# Side-chain changes in a nanobody against a PemK/MazF family toxin

The target is a type II toxin-antitoxin system PemK/MazF family toxin from Enterobacterales.

Target sequence: MTASANQDTSFTPFFPLATPGSIVWTAFHQLAGVPSKYRPALVIANDPESHAVILAYGTSSTKKVFPGEFIIPKSDPDWAMTGLEVDTKFDLGNTVQLHYTSQWFARAPAPKTKIPQPTNPVMGNLTPQAYKDVAVASTQIKK

Starting nanobody, numbered sequentially rather than by an antibody scheme: QVQLQESGGGLVQPGGSLRLSCAASGTSFNSFVMGWYRQAPGKERELVASIVGEDYTTYAESVEGRFTISRDNVKNTLYLQMNSLKPEDTAMYYCRDFARKSWGQGTQVTVSS

Predicted complex (target, then binder):
């Protein structure tokens, strides 16, 4: 274990800690220690002791759905609660744990015109149909 | 660190019932997807049931109608109620936290006359 190398001494934490089922605005890359290439991600667990979340990144590449994946489509009747802008696929078999700080997260983008930008990374939540799709996808995860 | 401990296994006659429990320790029971798997001797581990949130459940075809998965987030416990047990249900049963990719130690269920 590296001692102080894991301390987030220069990063701003976000509060409250996102809960499972939240969709959050999350950096996909770090370029020279600067977070970049933000995308939606689905929170599937959190860890209050380390102030971290476990999540699956979203992708707009939706032509194929492999085992363990599911899509939230714009046709979902509850689409407005997601904060998404395009059909988005998530892979429950490919997750990461990230500290819930400015190292990996940013305030969610403003949802639409004339609505203030959120003060935290949460952009939305799973829909009732997406909960069912998660249940199906979870049965397909290889170890 | 989250540790999972299964309990409630044992020897039971065909047609009997058992209730398995899986307790989480270390951190809160705040994972979105939990599940029960089983592994019979010489076979691969297979999914038995899963639960998303509190009430979206799925079951393997071989156990549907006989087994019920549930969870209690206040007690940090996952349950598997197993009714109408058959010799084919004999296996080591494991609790799984999908988000953390962690397993319990397992609890043995043996269905034999």
């Amino acid at each position: 274990m590296t001692a102080s190398a894991n301390q987030d001494t220069s990063f701003t934490p976000f509060f409250p800690l996102a809960t499972p089922g939240s969709i959050v605005w999350t950096a996909f890359h770090q370029l020279a220690g600067v977070p970049s290439k933000y995308r939606p991600a689905l929170v599937i667990a959190n860890d209050p002791e380390s102030h971290a979340v476990i999540l699956a990144y979203g992708t707009s590449s939706t032509k194929k759905v492999f085992p363990g994946e599911f899509i939230i489509p714009k046709s979902d009747p509850d689409w407005a609660m997601t904060g998404l802008e395009v059909d988005t696929k998530f892979d429950l078999g490919n997750t990461v744990q990230l500290h819930y700080t400015s190292q990996w997260f940013a305030r969610a983008p403003a949802p639409k015109t004339k609505i203030p930008q959120p003060t935290n990374p949460v952009m939305g939540n799973l829909t009732p149909q997406a909960y069912k799709d998660v249940a199906v996808a979870s049965t397909q995860i290889k170890k | 660190q989250v540790q999972l401990q299964e309990s409630g296994g044992g020897l039971v006659q065909p047609g009997g019932s058992l209730r398995l429990s899986c307790a989480a320790s270390g951190t809160s029971f705040n994972s979105f997807v939990m599940g029960w798997y089983r592994q019979a001797p010489g076979k691969e581990r297979e999914l038995v049931a899963s639960i998303v949130g509190e009430d979206y459940t799925t079951y393997a075809e071989s156990v549907e109608g006989r087994f019920t998965i549930s969870r209690d987030n206040v007690k940090n416990t996952l349950y598997l109620q197993m009714n109408s047990l058959k010799p084919e249900d004999t296996a080591m049963y494991y609790c799984r936290d999908f988000a953390r990719k962690s397993w319990g130690q397992g609890t043995q269920v043996t269905v034999s006359s």

All structures and binding effects described here are computed, not measured.

1. As a result of Y56I, predicted affinity holds. In the starting design, which is the first baseline, Y56 of the binder's CDR2 lies against Y131 and K132 on a target helix. Isoleucine keeps the contact with Y131 but loses K132. A smaller nonpolar side chain appears to be enough here, but it brings no advantage, and Y56 stays.

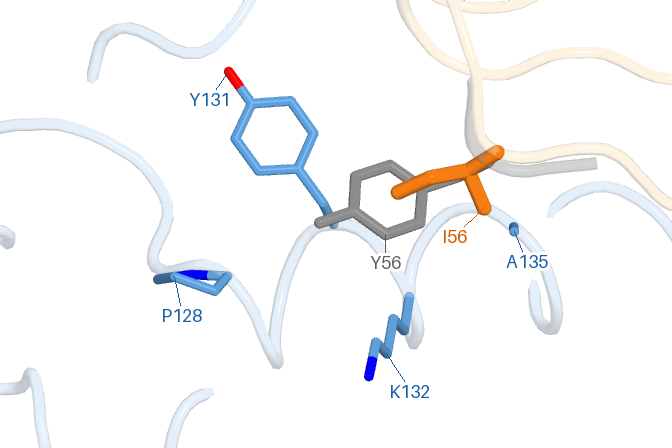
Y56I beside target Y131 and K132, with the old side chain in gray, the new one in orange and target residues in blue. In every panel, a dashed line is a polar contact in that particular model; the text follows the consensus of the predictions, so the two can differ.

2. F32L likely makes the binder tighter than the baseline. F32, in CDR1, sits in a largely hydrophobic pocket formed by target P20, G21, I44, L126, Y131 and V134, and its backbone hydrogen-bonds to that of I44. Leucine preserves all of this except the contact with G21. Elsewhere, binder V33 meets target S138 and binder V52 meets target Y131, while binder A99 loses target I54. The smaller side chain may fill the pocket while letting its neighbors settle closer. This mutant becomes the baseline.

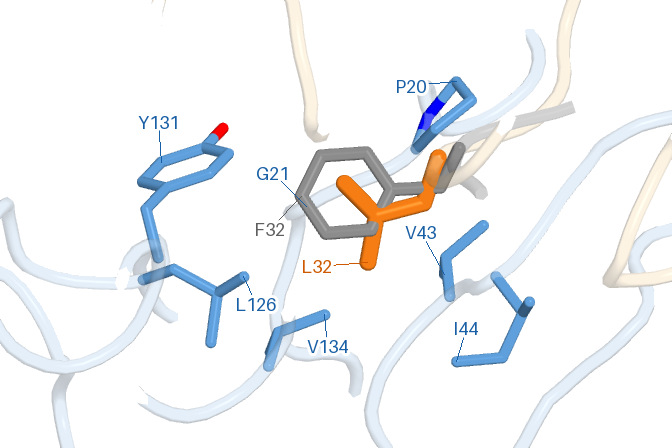
F32L among target P20, G21, I44, L126, Y131 and V134.

3. With F98W, the binder's modelled hold on the target is neither tighter nor looser. F98, in CDR3, rests against target S138. Tryptophan also reaches target L92 and I141 and donates a hydrogen bond to the backbone of S138. The added contacts do not explain the flat result, and F98 is retained.

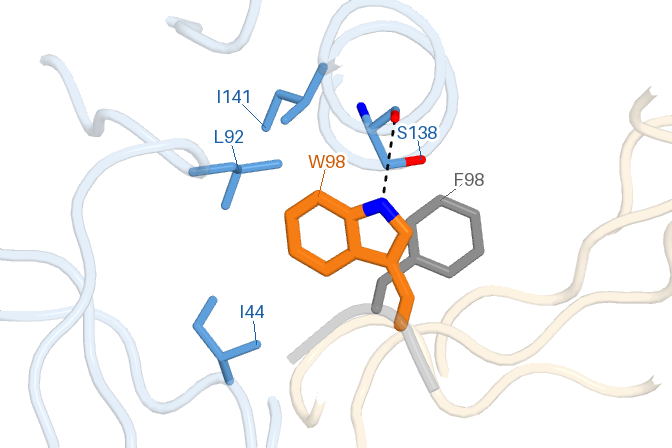
F98W with target L92, S138 and I141.

4. As a result of R100E, predicted affinity decreases. R100, in CDR3, hydrogen-bonds to the backbone of target N46 and leans against target I54, whereas glutamate finds no lasting partner. Binder F29 gains contacts with target D47 and I54, but binder N30 and A99 lose their packing against target N46 and I44, respectively. A short, negative side chain probably suits neither the nonpolar I54 nor the nearby acidic D47. The change is dropped.

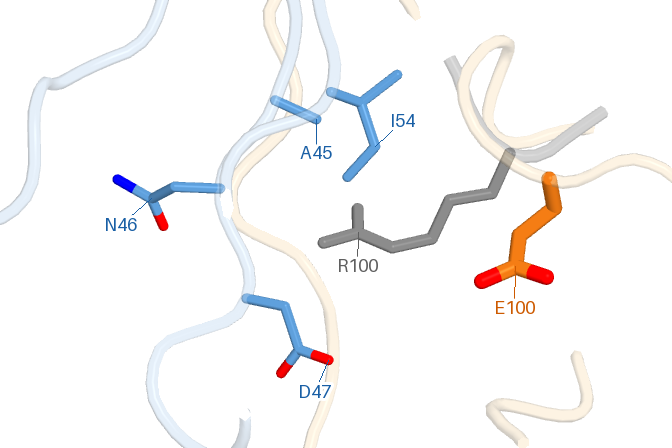
R100E near target N46, D47 and I54.

5. L32M likely leaves the binder neither tighter nor looser than the baseline. Methionine keeps the backbone hydrogen bond and most of leucine's pocket contacts, exchanging target Y131 for L42. Binder T58 picks up target A135, while binder V33 loses target S138. In this setting, a flexible hydrophobic side chain of similar size seems an even trade. L32 stays.

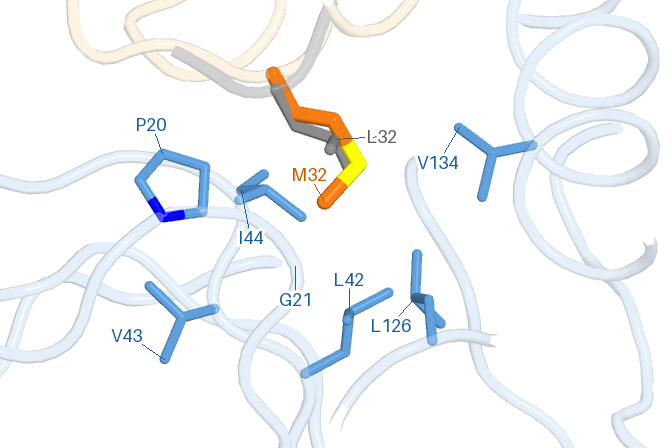
L32M among target P20, L42, I44, L126 and V134.

6. The change Y56L leaves the computed hold on the target about the same. Leucine touches target Y131 and K132, as tyrosine does, and adds A135. Meanwhile, binder N30 loses a hydrogen bond and packing with target N46 but meets P20, and binder A99 regains target I54. As with isoleucine, a nonpolar side chain appears able to stand in for the ring. The baseline is unchanged.

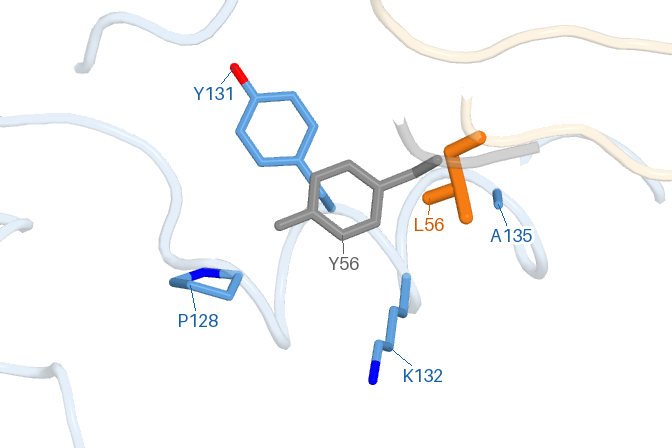
Y56L beside target Y131, K132 and A135.

7. As a result of L32V, predicted affinity falls sharply. Valine retains the backbone hydrogen bond and still touches target I44 and Y131, but it no longer reaches P20, L126 or V134. It is one carbon shorter than leucine and branches next to the backbone, so it probably leaves the pocket underfilled. Hydrophobic character alone is not enough, and L32 is kept.

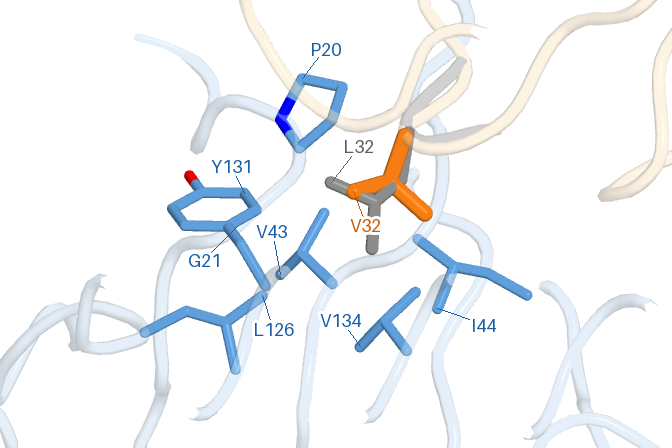
L32V among target P20, I44, L126, Y131 and V134.

8. L32Y likely makes the binder looser than the baseline. Tyrosine keeps leucine's contacts and adds target G21, just as the original phenylalanine did. Binder V52 loses target Y131, and binder N30 trades packing against target N46 for P20. Both rings fare worse than leucine, which suggests that their bulk crowds the pocket, and burying a hydroxyl may carry a further cost. The mutant is set aside.

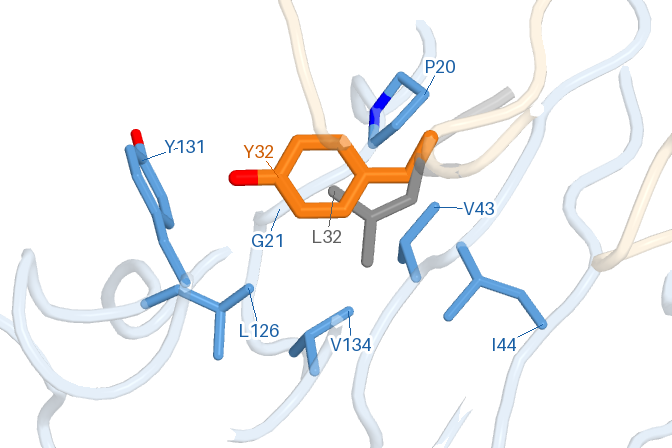
L32Y among target P20, G21, I44, L126, Y131 and V134.

9. With R100Y, the predicted hold is neither tighter nor looser. Tyrosine still covers target I54 but lacks arginine's hydrogen bond to the backbone of target N46. Binder N30 and T58 gain contacts with target P20 and T139, respectively, while N30 loses its backbone hydrogen bond to N46 and binder L32 loses target V134. Taken with R100E, this suggests that covering I54 or avoiding a negative charge matters more than arginine's hydrogen bond. R100 remains.

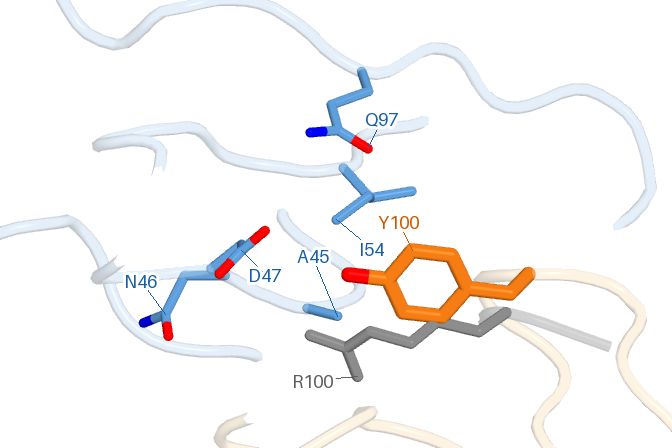
R100Y near target N46, D47 and I54.

10. As a result of S31L, computed affinity is essentially unchanged. Serine at this CDR1 position only grazes target P20, I44 and A45, and leucine does no more. Binder A99 regains target I54, while binder L32 and V33 lose target V134 and S138, respectively. Extra hydrophobic bulk presumably offers little where it hardly meets the target. S31 stays.

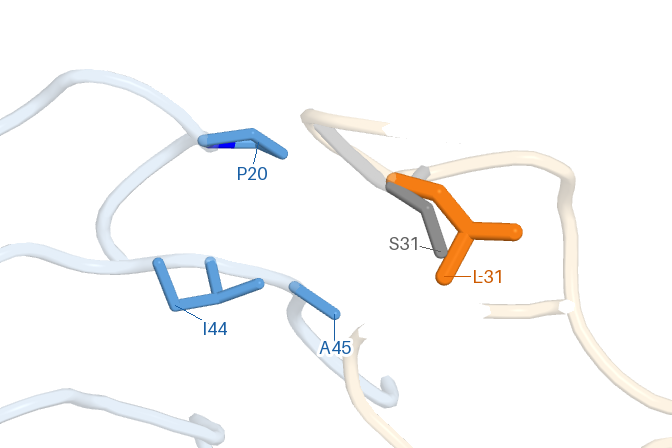
S31L near target P20, I44 and A45.

11. V33S likely makes the binder tighter than the baseline. V33, in CDR1, presses a nonpolar side chain against S138 on the target helix. Serine forms a hydrogen bond with that residue instead, and binder F98 gains a contact with target T139. Giving a polar target residue a polar partner plausibly accounts for the improvement. The baseline now carries F32L/V33S.

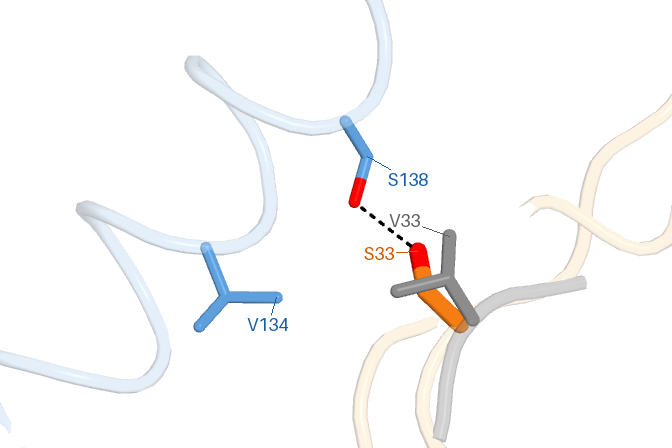
V33S beside target V134 and S138.

12. With Y56K, the modelled hold on the target is looser. In this baseline, binder Y56 spans target Y131, K132 and A135. Lysine touches only K132, bringing like charges together. Isoleucine was tolerated earlier despite having fewer contacts than tyrosine, so the cost may come from the charge or from losing Y131, which both isoleucine and leucine kept. Y56 is retained.

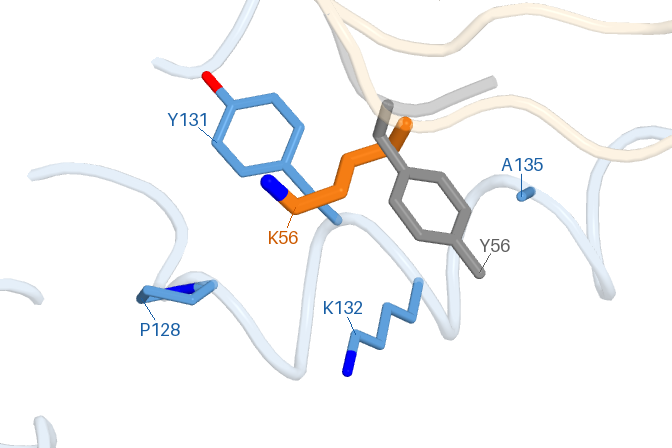
Y56K beside target Y131, K132 and A135.

13. As a result of L32P, predicted affinity drops steeply. The mutant cannot be placed reliably on the target, so its contacts are unknown. Proline has no backbone NH and restricts the shape of the loop, which could disrupt the backbone pairing with target I44. It also lacks leucine's reach into the pocket. The change is discarded.

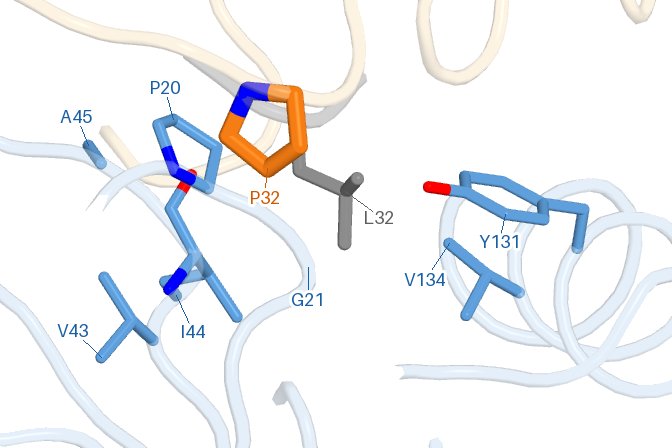
L32P laid onto the earlier design's pose, near target P20, I44, Y131 and V134.

14. L32M, now made alongside S33, likely gives a much looser binder than the baseline. Methionine keeps the backbone hydrogen bond and touches target I44, Y131 and V134, but loses P20 and L126. Binder Y56 also loses target Y131. The same change was neutral in mutant 5, whose sequence differs only in having V33. Perhaps the serine's hydrogen bond leaves the loop less free to accommodate methionine. A change tolerated in one background need not be tolerated in the next, and L32 stays.

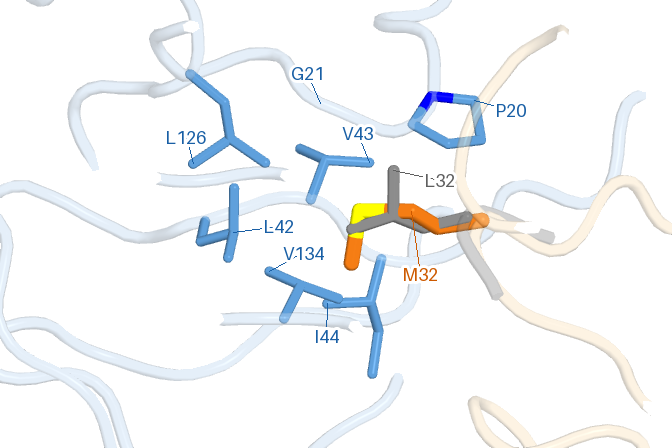
L32M among target P20, I44, L126, Y131 and V134.

15. With L32N, the predicted hold is far looser. No dependable bound arrangement emerges, so any explanation rests on chemistry. Asparagine resembles leucine in shape, but its amide would have to shed water to enter the largely nonpolar pocket around target I44, L126 and V134. The baseline keeps leucine.

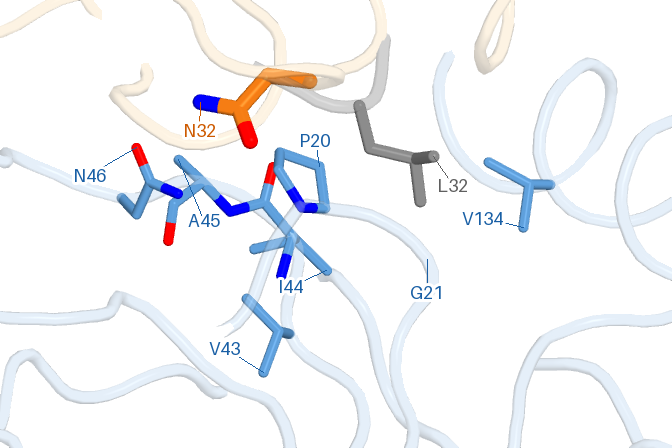
L32N laid onto the earlier design's pose, near target P20, I44 and V134.

16. As a result of K101F, predicted affinity increases. K101, in CDR3, touches G93 in a target loop and hydrogen-bonds to its backbone. Phenylalanine gives up that bond, keeps the contact with G93 and extends to target I141 and K143. The ring probably buries more nonpolar surface, including the hydrocarbon stem of K143, and the change also removes a positive charge from near that lysine. This mutant becomes the baseline.

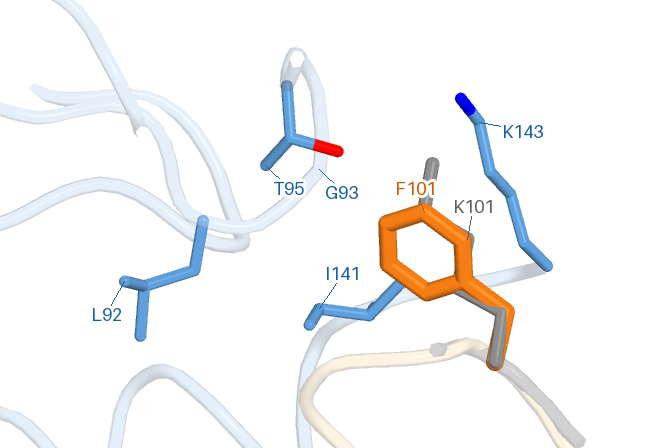
K101F with target G93, I141 and K143.

The best design overall is F32L/V33S/K101F. Its interface is modelled with confidence, and it is predicted to bind far better than the starting nanobody.

Final sequence: QVQLQESGGGLVQPGGSLRLSCAASGTSFNSLSMGWYRQAPGKERELVASIVGEDYTTYAESVEGRFTISRDNVKNTLYLQMNSLKPEDTAMYYCRDFARFSWGQGTQVTVSS

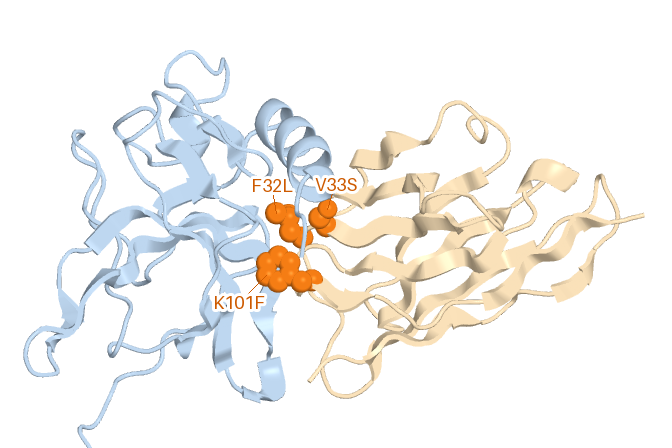
The whole final complex, with the target in pale blue, the binder in pale orange and the side chains that differ from the start as orange spheres.

Against this target, the predictions favor leucine at binder position 32, filling the pocket around target P20, I44, L126 and V134 while its backbone pairs with I44. Aromatic rings do less well there, valine, proline and asparagine do far worse, and methionine depends on its neighbor. They also favor serine at binder position 33, hydrogen-bonded to target S138, and phenylalanine at 101, lying across target G93, I141 and K143.

The supporting positions allow more choice. Binder position 56 accepts tyrosine, leucine or isoleucine against target Y131, but lysine is best avoided beside target K132. Position 100 accepts arginine or tyrosine over target I54, but glutamate is disfavored. Larger side chains at 31 and 98 bring no predicted gain. Binder N30, V52, R96 and A99 complete the modelled interface, contacting target N46, the helix at Y131 to A135, K143 and I44, respectively, though alternatives at these positions remain untested.